The starting design is an antibody Fv set against a helical face of the bacterial protein YcfA, a putative RNA-binding protein of the HicA-like mRNA interferase family.

Target sequence: MKDVDTLLREFADLTTGANVTCRELLKILRDFGFQIIDCGRGGHKIAKHPAISIAESPNFDCGHDLGTKVKRVYLKKLFHFVELHKEAIKGHLDHDARR

Starting design: VH: QVQLQQPGTELVKPGASVKLSCKASGYTFTYSYMHWVKQRPGQGLEWIGHILTYTDKTNYNEKFKRMATLTVDKSSSTAYMQLSSLTSEDSAVYYCARSSLLTEDDIFYWGQGTSVTVSS VL: EIQMTQTTSSLSASLGDRVTISCRASQDISYALNWYQQKPDGTVKLLIYYASKLESGVPSRFSGSGSGTDYSLTISNLEQEDIATYFCQQDYNALLTFGGGTKLEIK

A model of the two together, with the target as the first chain:
């Protein structure tokens, strides 16, 4: 299991890409432990993390097709959110690893 | 305030290499892109490439990948671009420009540029 | 590669005029467009980001508009200090491209 610092480096590298797909974004978010919630219209989604309150959960648009390109504004929004909460996310990942 | 300090001029002989510096201050160096841009006299701007300061991952414009190498020194908050096998067509102003990974906007801050002259 | 086109390479106008500079992208860039001012001394300054948002400290006589592939920078009430070359630049992806620039002269 990758630690949070390794995942942050992978996410940062993902942001340098020309055509980051929804599939790639969702994979990295799930590696951090996020659950992805569809909002019922378009490709709008919410990233919910067990260690973070639902009220703070960020939203983003990713489309229904996993091959859809993600706008850079959402990549940066989600990277910032993960970096901001990295200690809580780390605590969750470390706890799961002990099980 | 964001500042990118570049040397004003560099004189280089044909066939030589030069290593240009861009010293950053006033922001968190770790979570940023450092871009490099070429401008020949009277010409437009050409993107050379960028380096992500957190991971050292680079991307290059295909036109420059054989001659340009981007690096960073995190301990001094300094980005470098090495240009090799210079010809007179490489005489230009070279800018560094920074954007943040931690903000949703892509606000770019520019250095004042280094004027490179390649002559015998 | 996303190509950015500024068909007007130079423009001459009088003090107090309103000028509009156009920029076209080779594909939909969803407002991911910046405008820069390059003064004659080479200094480059961001004016507008995300197509229409004014950068801090930039006079309100500068404005940006557009969507999809077509974008504009408008300068109202032209002043002497506005002598510069204006570039558009896309950041729809991290591999930047620039328009060819529009040089503004005041007669």
């Amino acid at each position: 299991m990758k630690d949070v610092d390794t995942l942050l480096r992978e996410f940062a590298d993902l942001t340098t890409g020309a055509n980051v797909t929804c599939r790639e974004l969702l994979k990295i978010l799930r590696d951090f432990g996020f659950q992805i919630i569809d909002c019922g219209r378009g490709g709008h989604k919410i990233a919910k993390h067990p260690a973070i309150s639902i009220a703070e959960s960020p939203n983003f648009d990713c489309g229904h097709d996993l091959g859809t390109k993600v706008k850079r504004v959402y990549l940066k929004k989600l990277f910032h959110f993960v970096e901001l909460h990295k200690e809580a996310i780390k605590g969750h990942l470390d706890h799961d690893a002990r099980r | 305030q964001v500042q990118l300090q570049q040397p004003g001029t560099e004189l280089v002989k044909p066939g030589a290499s030069v290593k240009l510096s861009c010293k950053a201050s006033g922001y968190t160096f770790t979570y940023s892109y450092m871009h490099w841009v070429k401008q020949r006299p009277g010409q437009g701007l050409e993107w050379i490439g960028h380096i992500l300061t957190y991971t050292d991952k680079t991307n290059y414009n295909e036109k420059f990948k054989r001659m340009a190498t981007l690096t960073v020194d995190k301990s001094s908050s300094t980005a470098y671009m090495q240009l090799s096998s210079l010809t007179s067509e490489d005489s230009a102003v070279y800018y560094c420009a920074r954007s943040s990974l931690l903000t949703e906007d892509d606000i770019f801050y520019w250095g004042q540029g280094t004027s490179v002259t390649v002559s015998s | 590669e996303i190509q950015m086109t500024q068909t007007t390479s130079s423009l001459s106008a009088s003090l107090g005029d309103r000028v509009t500079i156009s920029c076209r992208a080779s594909q939909d860039i969803s407002y991911a467009l910046n405008w820069y001012q390059q003064k004659p001394d080479g200094t480059v300054k961001l004016l507008i980001y995300y197509a229409s948002k004014l950068e801090s400290g930039v006079p309100s006589r500068f404005s940006g508009s557009g969507s999809g592939t077509d974008y504009s920078l408008t300068i109202s009430n032209l002043e002497q200090e506005d002598i510069a070359t204006y570039f558009c630049q896309q950041d729809y992806n991290a591999l930047l491209t620039f328009g060819g620039g529009t040089k503004l002269e005041i007669k």

Residues are numbered sequentially along each chain, not by an antibody scheme. VH does most of the work: CDR-H2 lies along the target helix running through Leu8 to Thr16, while CDR-H3 reaches the one bearing Arg72, Lys76 and Phe79. VL meets the target around Thr16 and Ala18. All structures and changes in binding here come from computation, not experiment.

## Round 1: VH positions 30, 33 and 103

VH T30R, Y33E and T103S together rank higher than the start, and the variant becomes the current lead.

In CDR-H1, Tyr33 had a hydrogen bond to target Thr15, whereas Glu33 forms a salt bridge with target Arg72. That charge pairing is a plausible source of the gain, though it is not tested alone. Ser103 keeps threonine's backbone hydrogen bond to target Lys76, and Arg30 lands near the like-charged target Lys86. Some contacts go, including the hydrogen bond from VH Asn59 to target Thr16.

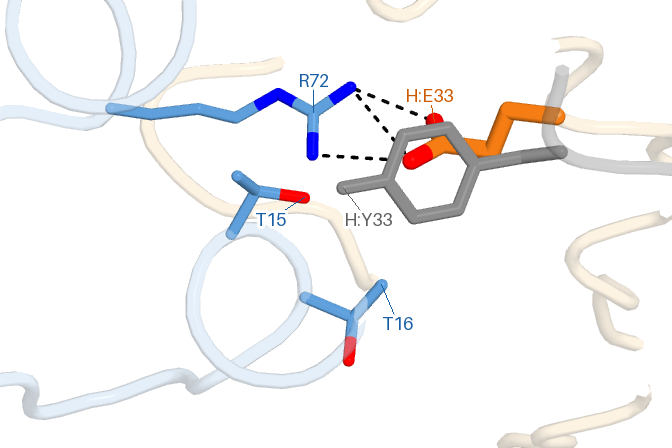
VH Y33E beside target Thr15, Thr16 and Arg72, with the old side chain gray, the new one orange and target residues blue. These views use one predicted model apiece and draw its polar contacts as dashes; some don't hold up in repeat predictions, and the text doesn't count them.

## Round 2: VH positions 104 and 105

With VH E104P and D105P in CDR-H3, computed binding is about level, so the lead stands.

Glu104 rested against target Val73 and Lys77, which Pro104 only grazes. Residue 105 brushes target Lys76 either way. VH Asn59 regains its bond to target Thr16 and VL Tyr92 meets target Lys71, perhaps offsetting the loss.

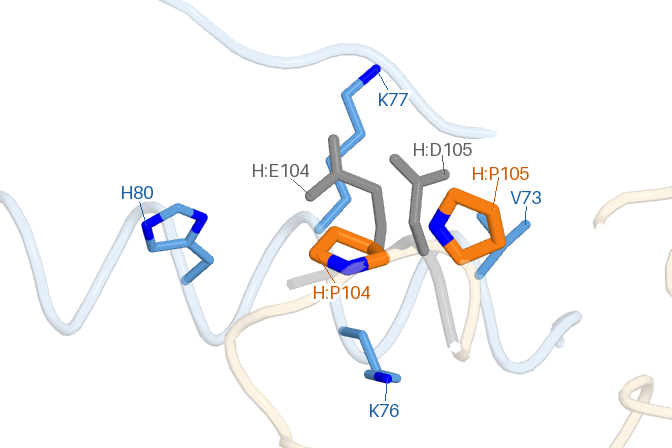
VH E104P and D105P with target Val73, Lys76, Lys77 and His80.

## Round 3: VH position 105 and VL position 91

Pairing VH D105P with VL D91G sends computed binding up, and both substitutions join the current lead.

Before and after, these positions only skim the target, at Lys76 and Arg72 respectively. The gains appear elsewhere, as VH Glu33 and His50 form hydrogen bonds with target Thr16. Proline restricts a backbone and glycine frees it, so the two CDR3 loops may settle differently, but neither substitution can be credited alone.

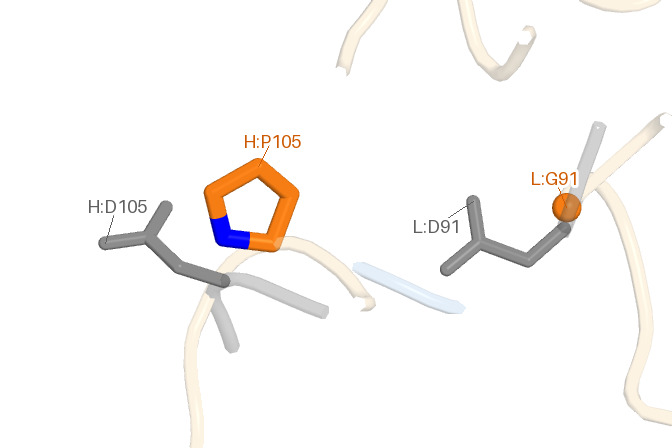
VH D105P and VL D91G, with no target residue near enough to draw.

## Round 4: VH positions 31, 102 and 105

The combination of VH Y31N, L102Y and P105V ranks far lower than the current lead.

The variant has no reliable placement on the target, so only the old contacts can guide us. Tyr31 lies against target Phe79 and hydrogen-bonds to Glu83, while Leu102 covers target Phe79 and His80. Shrinking one and enlarging the other may spoil the fit around Phe79; Val105 also removes proline's restraint.

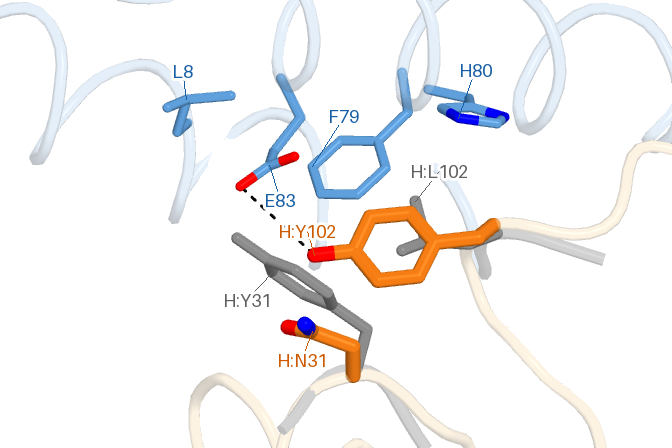
VH L102Y and Y31N with target Leu8, Phe79, His80 and Glu83.

## Round 5: VH positions 100 and 104, VL position 32

VH S100D and E104P with VL A32G leave the ranking essentially unchanged and are not kept.

Position 100 binds target Lys76 through its backbone, which aspartate does as well as serine. Pro104 only grazes that lysine, and VL residue 32 stays clear of the target. Elsewhere, VH Pro105 gains a backbone bond to target Lys76, while VL Asn93 and Ala94 lose contacts.

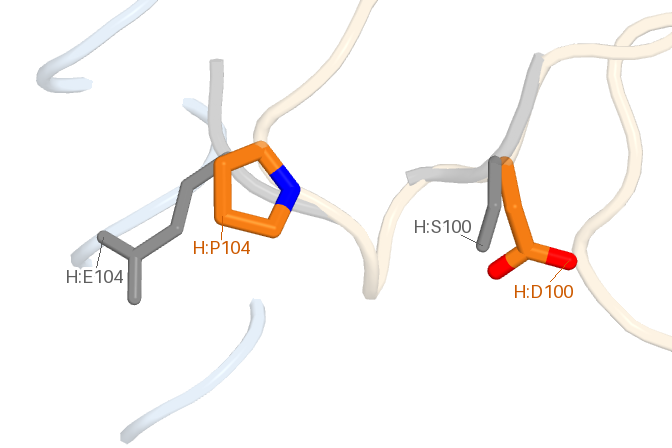
VH S100D and E104P, with no target residue close enough to show.

## Round 6: VH positions 102 and 105

Computed binding goes down sharply with VH L102P and P105D.

No dependable bound structure emerges. Asp105 was present in earlier designs that docked, so suspicion falls on Pro102. It shortens the side chain covering target Phe79 and His80, and may bend a stretch of CDR-H3 whose backbone holds target Lys76.

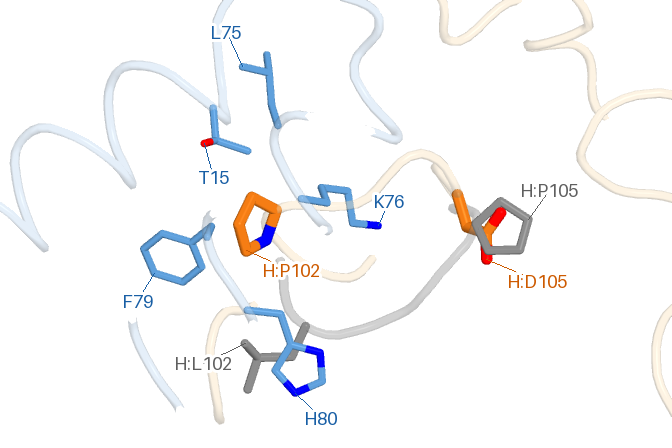
VH L102P and P105D laid onto the earlier design's pose, with target Lys76, Phe79 and His80.

## Round 7: VH position 54, VL positions 94 and 95

VH Y54P, VL A94G and VL L95W give a design that ranks lower, leaving the lead in place.

Tyr54 in CDR-H2 spreads across target Leu8, Arg9 and Ala12, and proline keeps none of those contacts. Gly94 gives up alanine's packing against target Thr16 and Arg72. Trp95 still meets target Ala18 and adds a hydrogen bond to the Thr16 backbone, and VH Arg30 pairs with target Glu83. Those gains apparently cannot repay the lost packing.

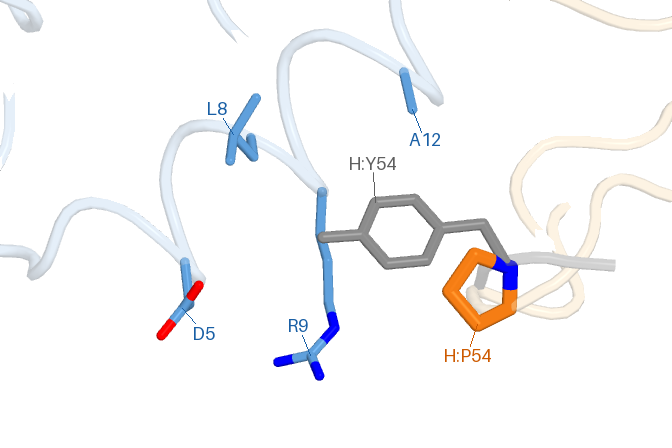
VH Y54P with target Asp5, Leu8, Arg9 and Ala12.

## Round 8: VH positions 33 and 105, VL position 30

A variant carrying VH E33W, VH P105W and VL S30Q ranks much lower.

Its position on the target is uncertain. Tryptophan cannot reproduce Glu33's salt bridge to target Arg72, and the longer VL Gln30 may disturb serine's hydrogen bond to target Lys71. Since the start docks with Tyr33, lost charge is unlikely to be the whole story; the bulk of the tryptophans may contribute.

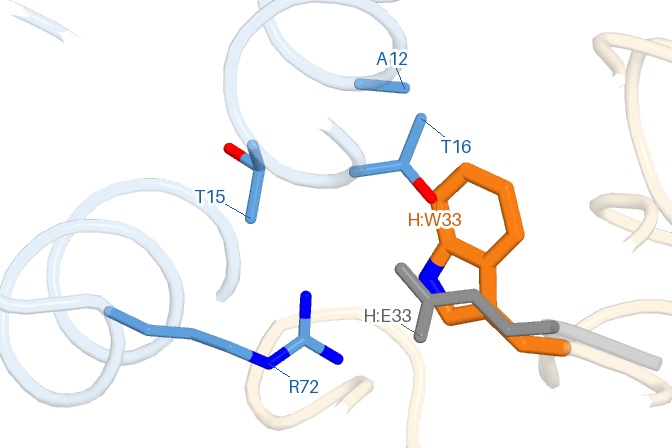
VH E33W overlaid on the earlier design's pose, near target Thr15, Thr16 and Arg72.

## Round 9: VH position 106, VL positions 30 and 91

Under VH D106W, VL S30A and VL G91A, computed binding drops steeply.

Asp106 in CDR-H3 forms salt bridges with target Arg72 and Lys76; Trp106 loses them and leans on target Val73. VL Ala30 still touches target Lys71 but has no hydroxyl to bond with it, and Ala91 makes no lasting contact. VH Glu33 and His50 also lose their hydrogen bonds to target Thr16. Nonpolar contact seems a poor trade for this polar network.

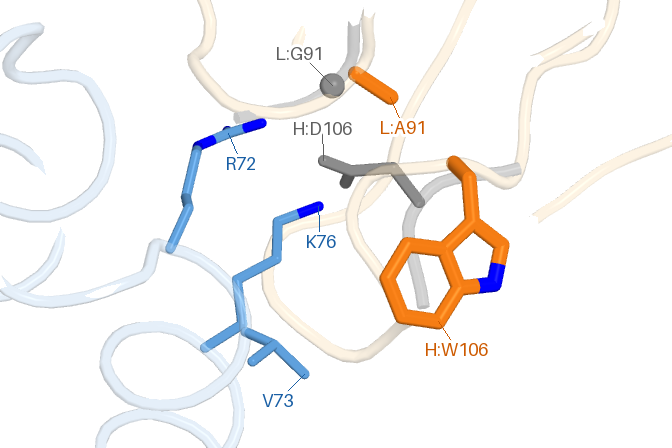
VH D106W and VL G91A with target Arg72, Val73 and Lys76.

## Round 10: VH positions 52 and 106, VL position 50

VH L52F and D106E, together with VL Y50N, rank well below the current lead.

Phe52 meets target Ala12 and Thr16 as leucine did, Glu106 keeps the salt bridges, and VL Asn50 loses only a glancing touch on target Val73. VH His50 loses its bond to the target Thr16 backbone, and VH Tyr54 leaves target Leu8. Longer side chains may shift the fit, but the contacts do not explain so large a fall.

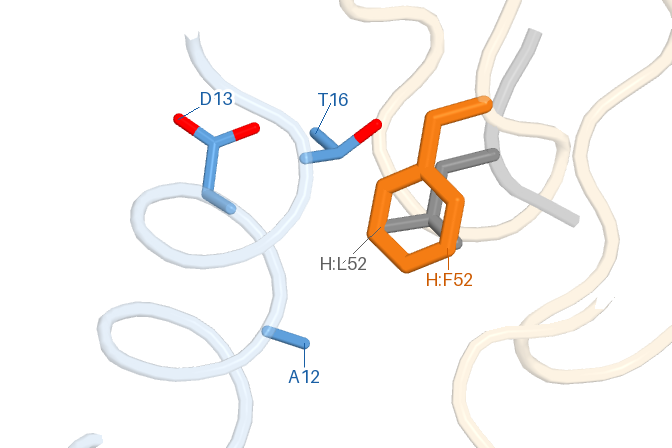
VH L52F with target Ala12, Asp13 and Thr16.

## Round 11: VH positions 31, 33 and 59

Substituting VH Y31R, E33S and N59H lowers computed binding by a wide margin.

The modelled complex is unreliable. Arg31 might in principle pair with target Glu83, but it lacks the ring that sat against Phe79. Ser33 is short and uncharged, a poor partner for target Arg72. Asn59 had only slight contact with target Thr16, so the CDR-H1 changes look more suspect.

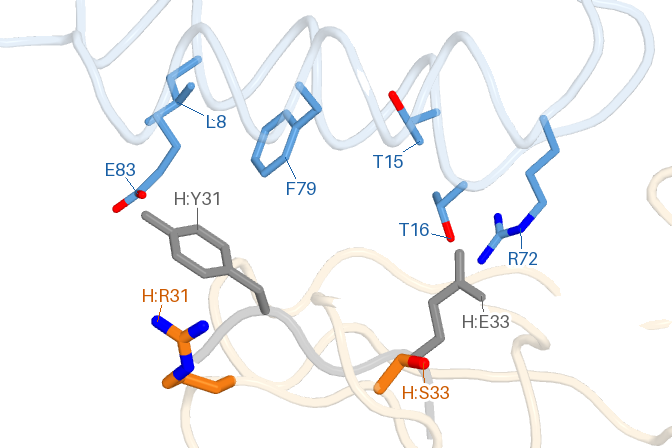
VH Y31R and E33S placed on the earlier design's pose, with target Thr16, Arg72, Phe79 and Glu83.

## Round 12: VH positions 101 and 106, VL position 93

The ranking falls far with VH L101Y, VH D106G and VL N93S.

No trustworthy pose is found. Leu101 in CDR-H3 spans target Ala12 and Phe79, linking the two helices, and tyrosine may fit poorly there. Gly106 removes the acid facing target Arg72 and Lys76, while VL Ser93 shortens a side chain that touched target Ala18.

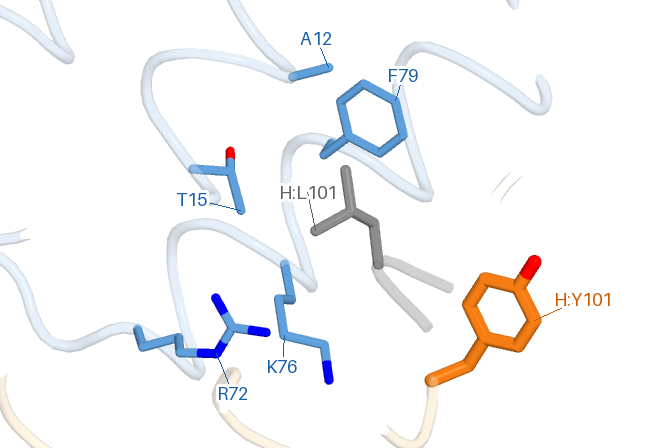
VH L101Y set on the earlier design's pose, among target Ala12, Thr15, Arg72, Lys76 and Phe79.

## Round 13: VH positions 100 and 108

VH S100D with F108L ranks about even with the current lead, which stays.

Asp100 again preserves the backbone hydrogen bond to target Lys76, and neither Phe108 nor Leu108 engages the target. An acid at 100 forms no salt bridge, suggesting that negative charge helps only where it can reach a partner.

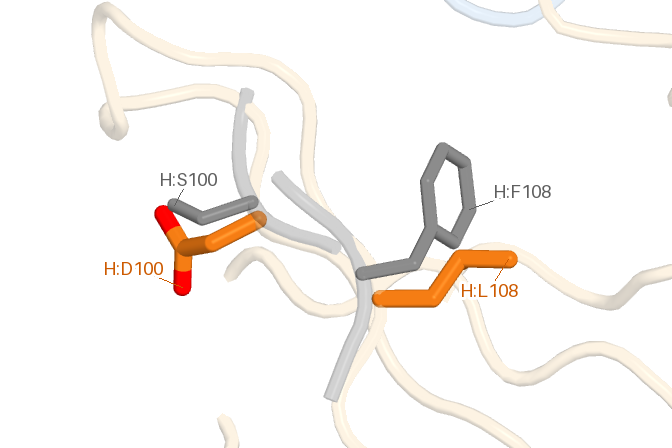
VH S100D and F108L, with no target residue within drawing range.

## Round 14: VH positions 101, 103 and 106

Computed binding goes down heavily for VH L101P, S103I and D106L.

The variant cannot be placed with confidence. Pro101 shortens the side chain between target Ala12 and Phe79, and Leu106 offers no charge to target Arg72 or Lys76. Ile103 could in principle keep its backbone bond to that lysine, but the neighboring proline may reshape the loop.

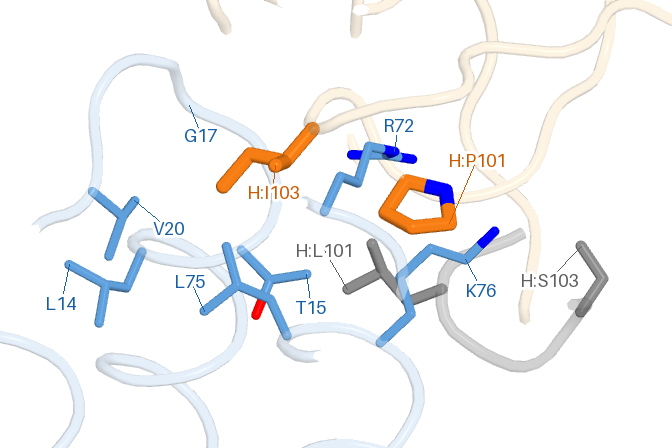
VH L101P and S103I on the earlier design's pose, near target Thr15, Arg72, Leu75 and Lys76.

## Round 15: VH positions 101 and 106

VH L101F plus D106T also ranks far below the lead.

Again the binding geometry is unresolved. Phenylalanine is hydrophobic like leucine, but its rigid ring may not suit the space by target Ala12 and Phe79. Threonine can hydrogen-bond but cannot replace aspartate's salt bridges. Either change could be responsible.

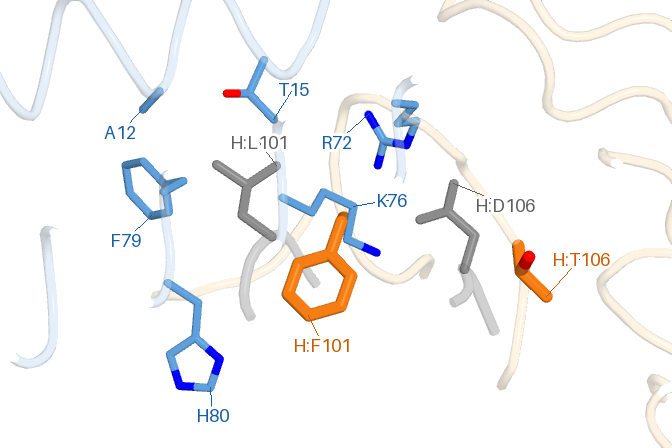
VH L101F and D106T superposed on the earlier design's pose, with target Ala12, Arg72, Lys76 and Phe79.

## Round 16: VH positions 33, 100 and 101

With VH E33K, S100D and L101V, the design ranks much lower.

There is no credible pose to inspect. Lys33 would put a positive charge where glutamate paired with target Arg72, and Val101 may be too short to span target Ala12 and Phe79. Asp100, tolerated in earlier rounds, is the least likely cause.

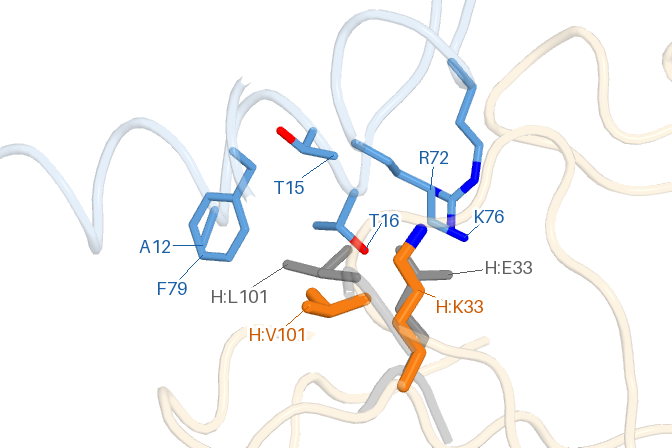
VH L101V and E33K laid over the earlier design's pose, with target Ala12, Thr16, Arg72 and Phe79.

## Round 17: VH positions 99 and 101

VH S99T and L101G bring a large drop in computed binding.

Docking is uncertain here too. Ser99 only brushes target Arg72, and threonine adds just a methyl group. Gly101 removes the whole side chain between target Ala12 and Phe79, the likelier cause, although the two substitutions are not separated.

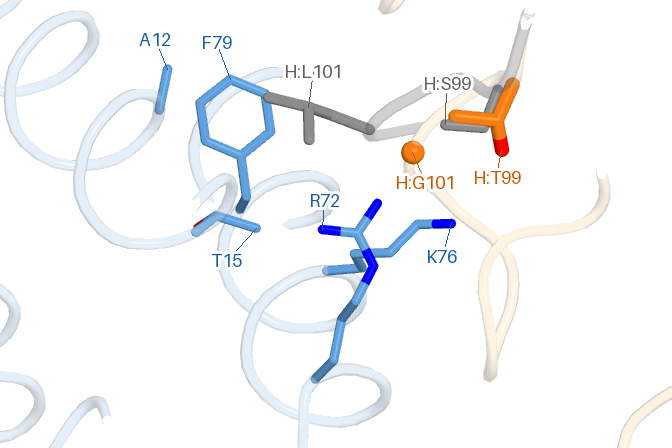
VH L101G and S99T shown on the earlier design's pose, with target Ala12, Arg72, Lys76 and Phe79.

## Round 18: VH position 99 and VL position 95

Combining VH S99L with VL L95A puts the design far lower in the ranking.

The variant finds no well-defined pose. Leu99 adds nonpolar bulk near target Arg72, possibly crowding its salt bridges, while VL Ala95 trims the leucine that rested on target Ala18. The old contacts are too modest to settle which matters more.

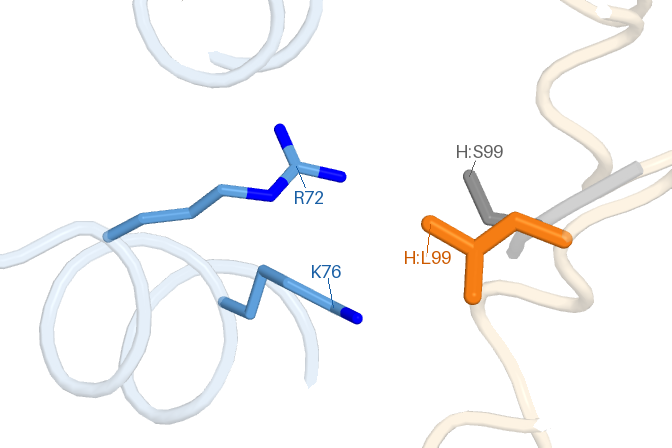
VH S99L modelled on the earlier design's pose, beside target Arg72 and Lys76.

## The resulting design

The best design overall comes from round 3. It ranks higher than the start, has a confidently predicted interface, and carries VH T30R, Y33E, T103S and D105P with VL D91G.

Final design: VH: QVQLQQPGTELVKPGASVKLSCKASGYTFRYSEMHWVKQRPGQGLEWIGHILTYTDKTNYNEKFKRMATLTVDKSSSTAYMQLSSLTSEDSAVYYCARSSLLSEPDIFYWGQGTSVTVSS VL: EIQMTQTTSSLSASLGDRVTISCRASQDISYALNWYQQKPDGTVKLLIYYASKLESGVPSRFSGSGSGTDYSLTISNLEQEDIATYFCQQGYNALLTFGGGTKLEIK

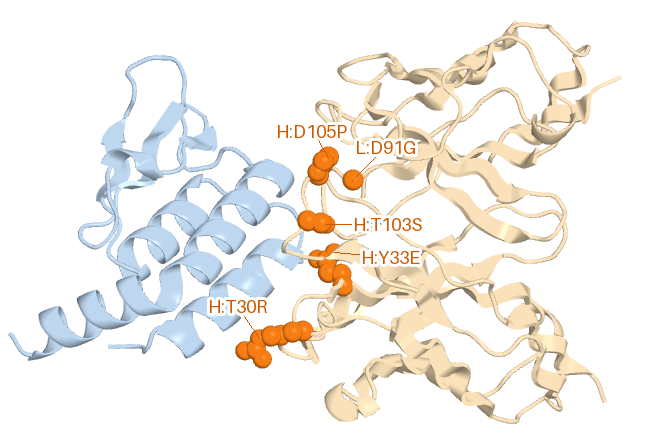
The whole final complex, with the target pale blue, the binder pale orange and side chains that differ from the start as orange spheres.

## What this target wants

Because substitutions came in groups, these preferences are inferences. The predictions favor well-placed acids facing the target's basic patch: VH Glu33 for Arg72, and VH Asp106 for Arg72 and Lys76. Around them, VH Glu33 and His50 hydrogen-bond to target Thr16, the backbone at VH 100 and 103 holds target Lys76, and VL Ser30 bonds to target Lys71.

They also favor closely fitted nonpolar contacts: leucines at VH 101 and 102 and tyrosine at VH 31 around target Phe79, with VH Leu52 and Tyr54 along the helix bearing target Ala12. VH 100, 104 and 108 tolerate the replacements tried, without evident benefit.

The changes to avoid are those that recur in much lower-ranking designs: replacing VH Leu101 or Leu102 with anything larger or smaller, removing the acid at VH 33 or 106, giving up the ring at VH 31, or enlarging VH Ser99. Even keeping the charge, as with VH Glu106, does not ensure that predicted binding holds.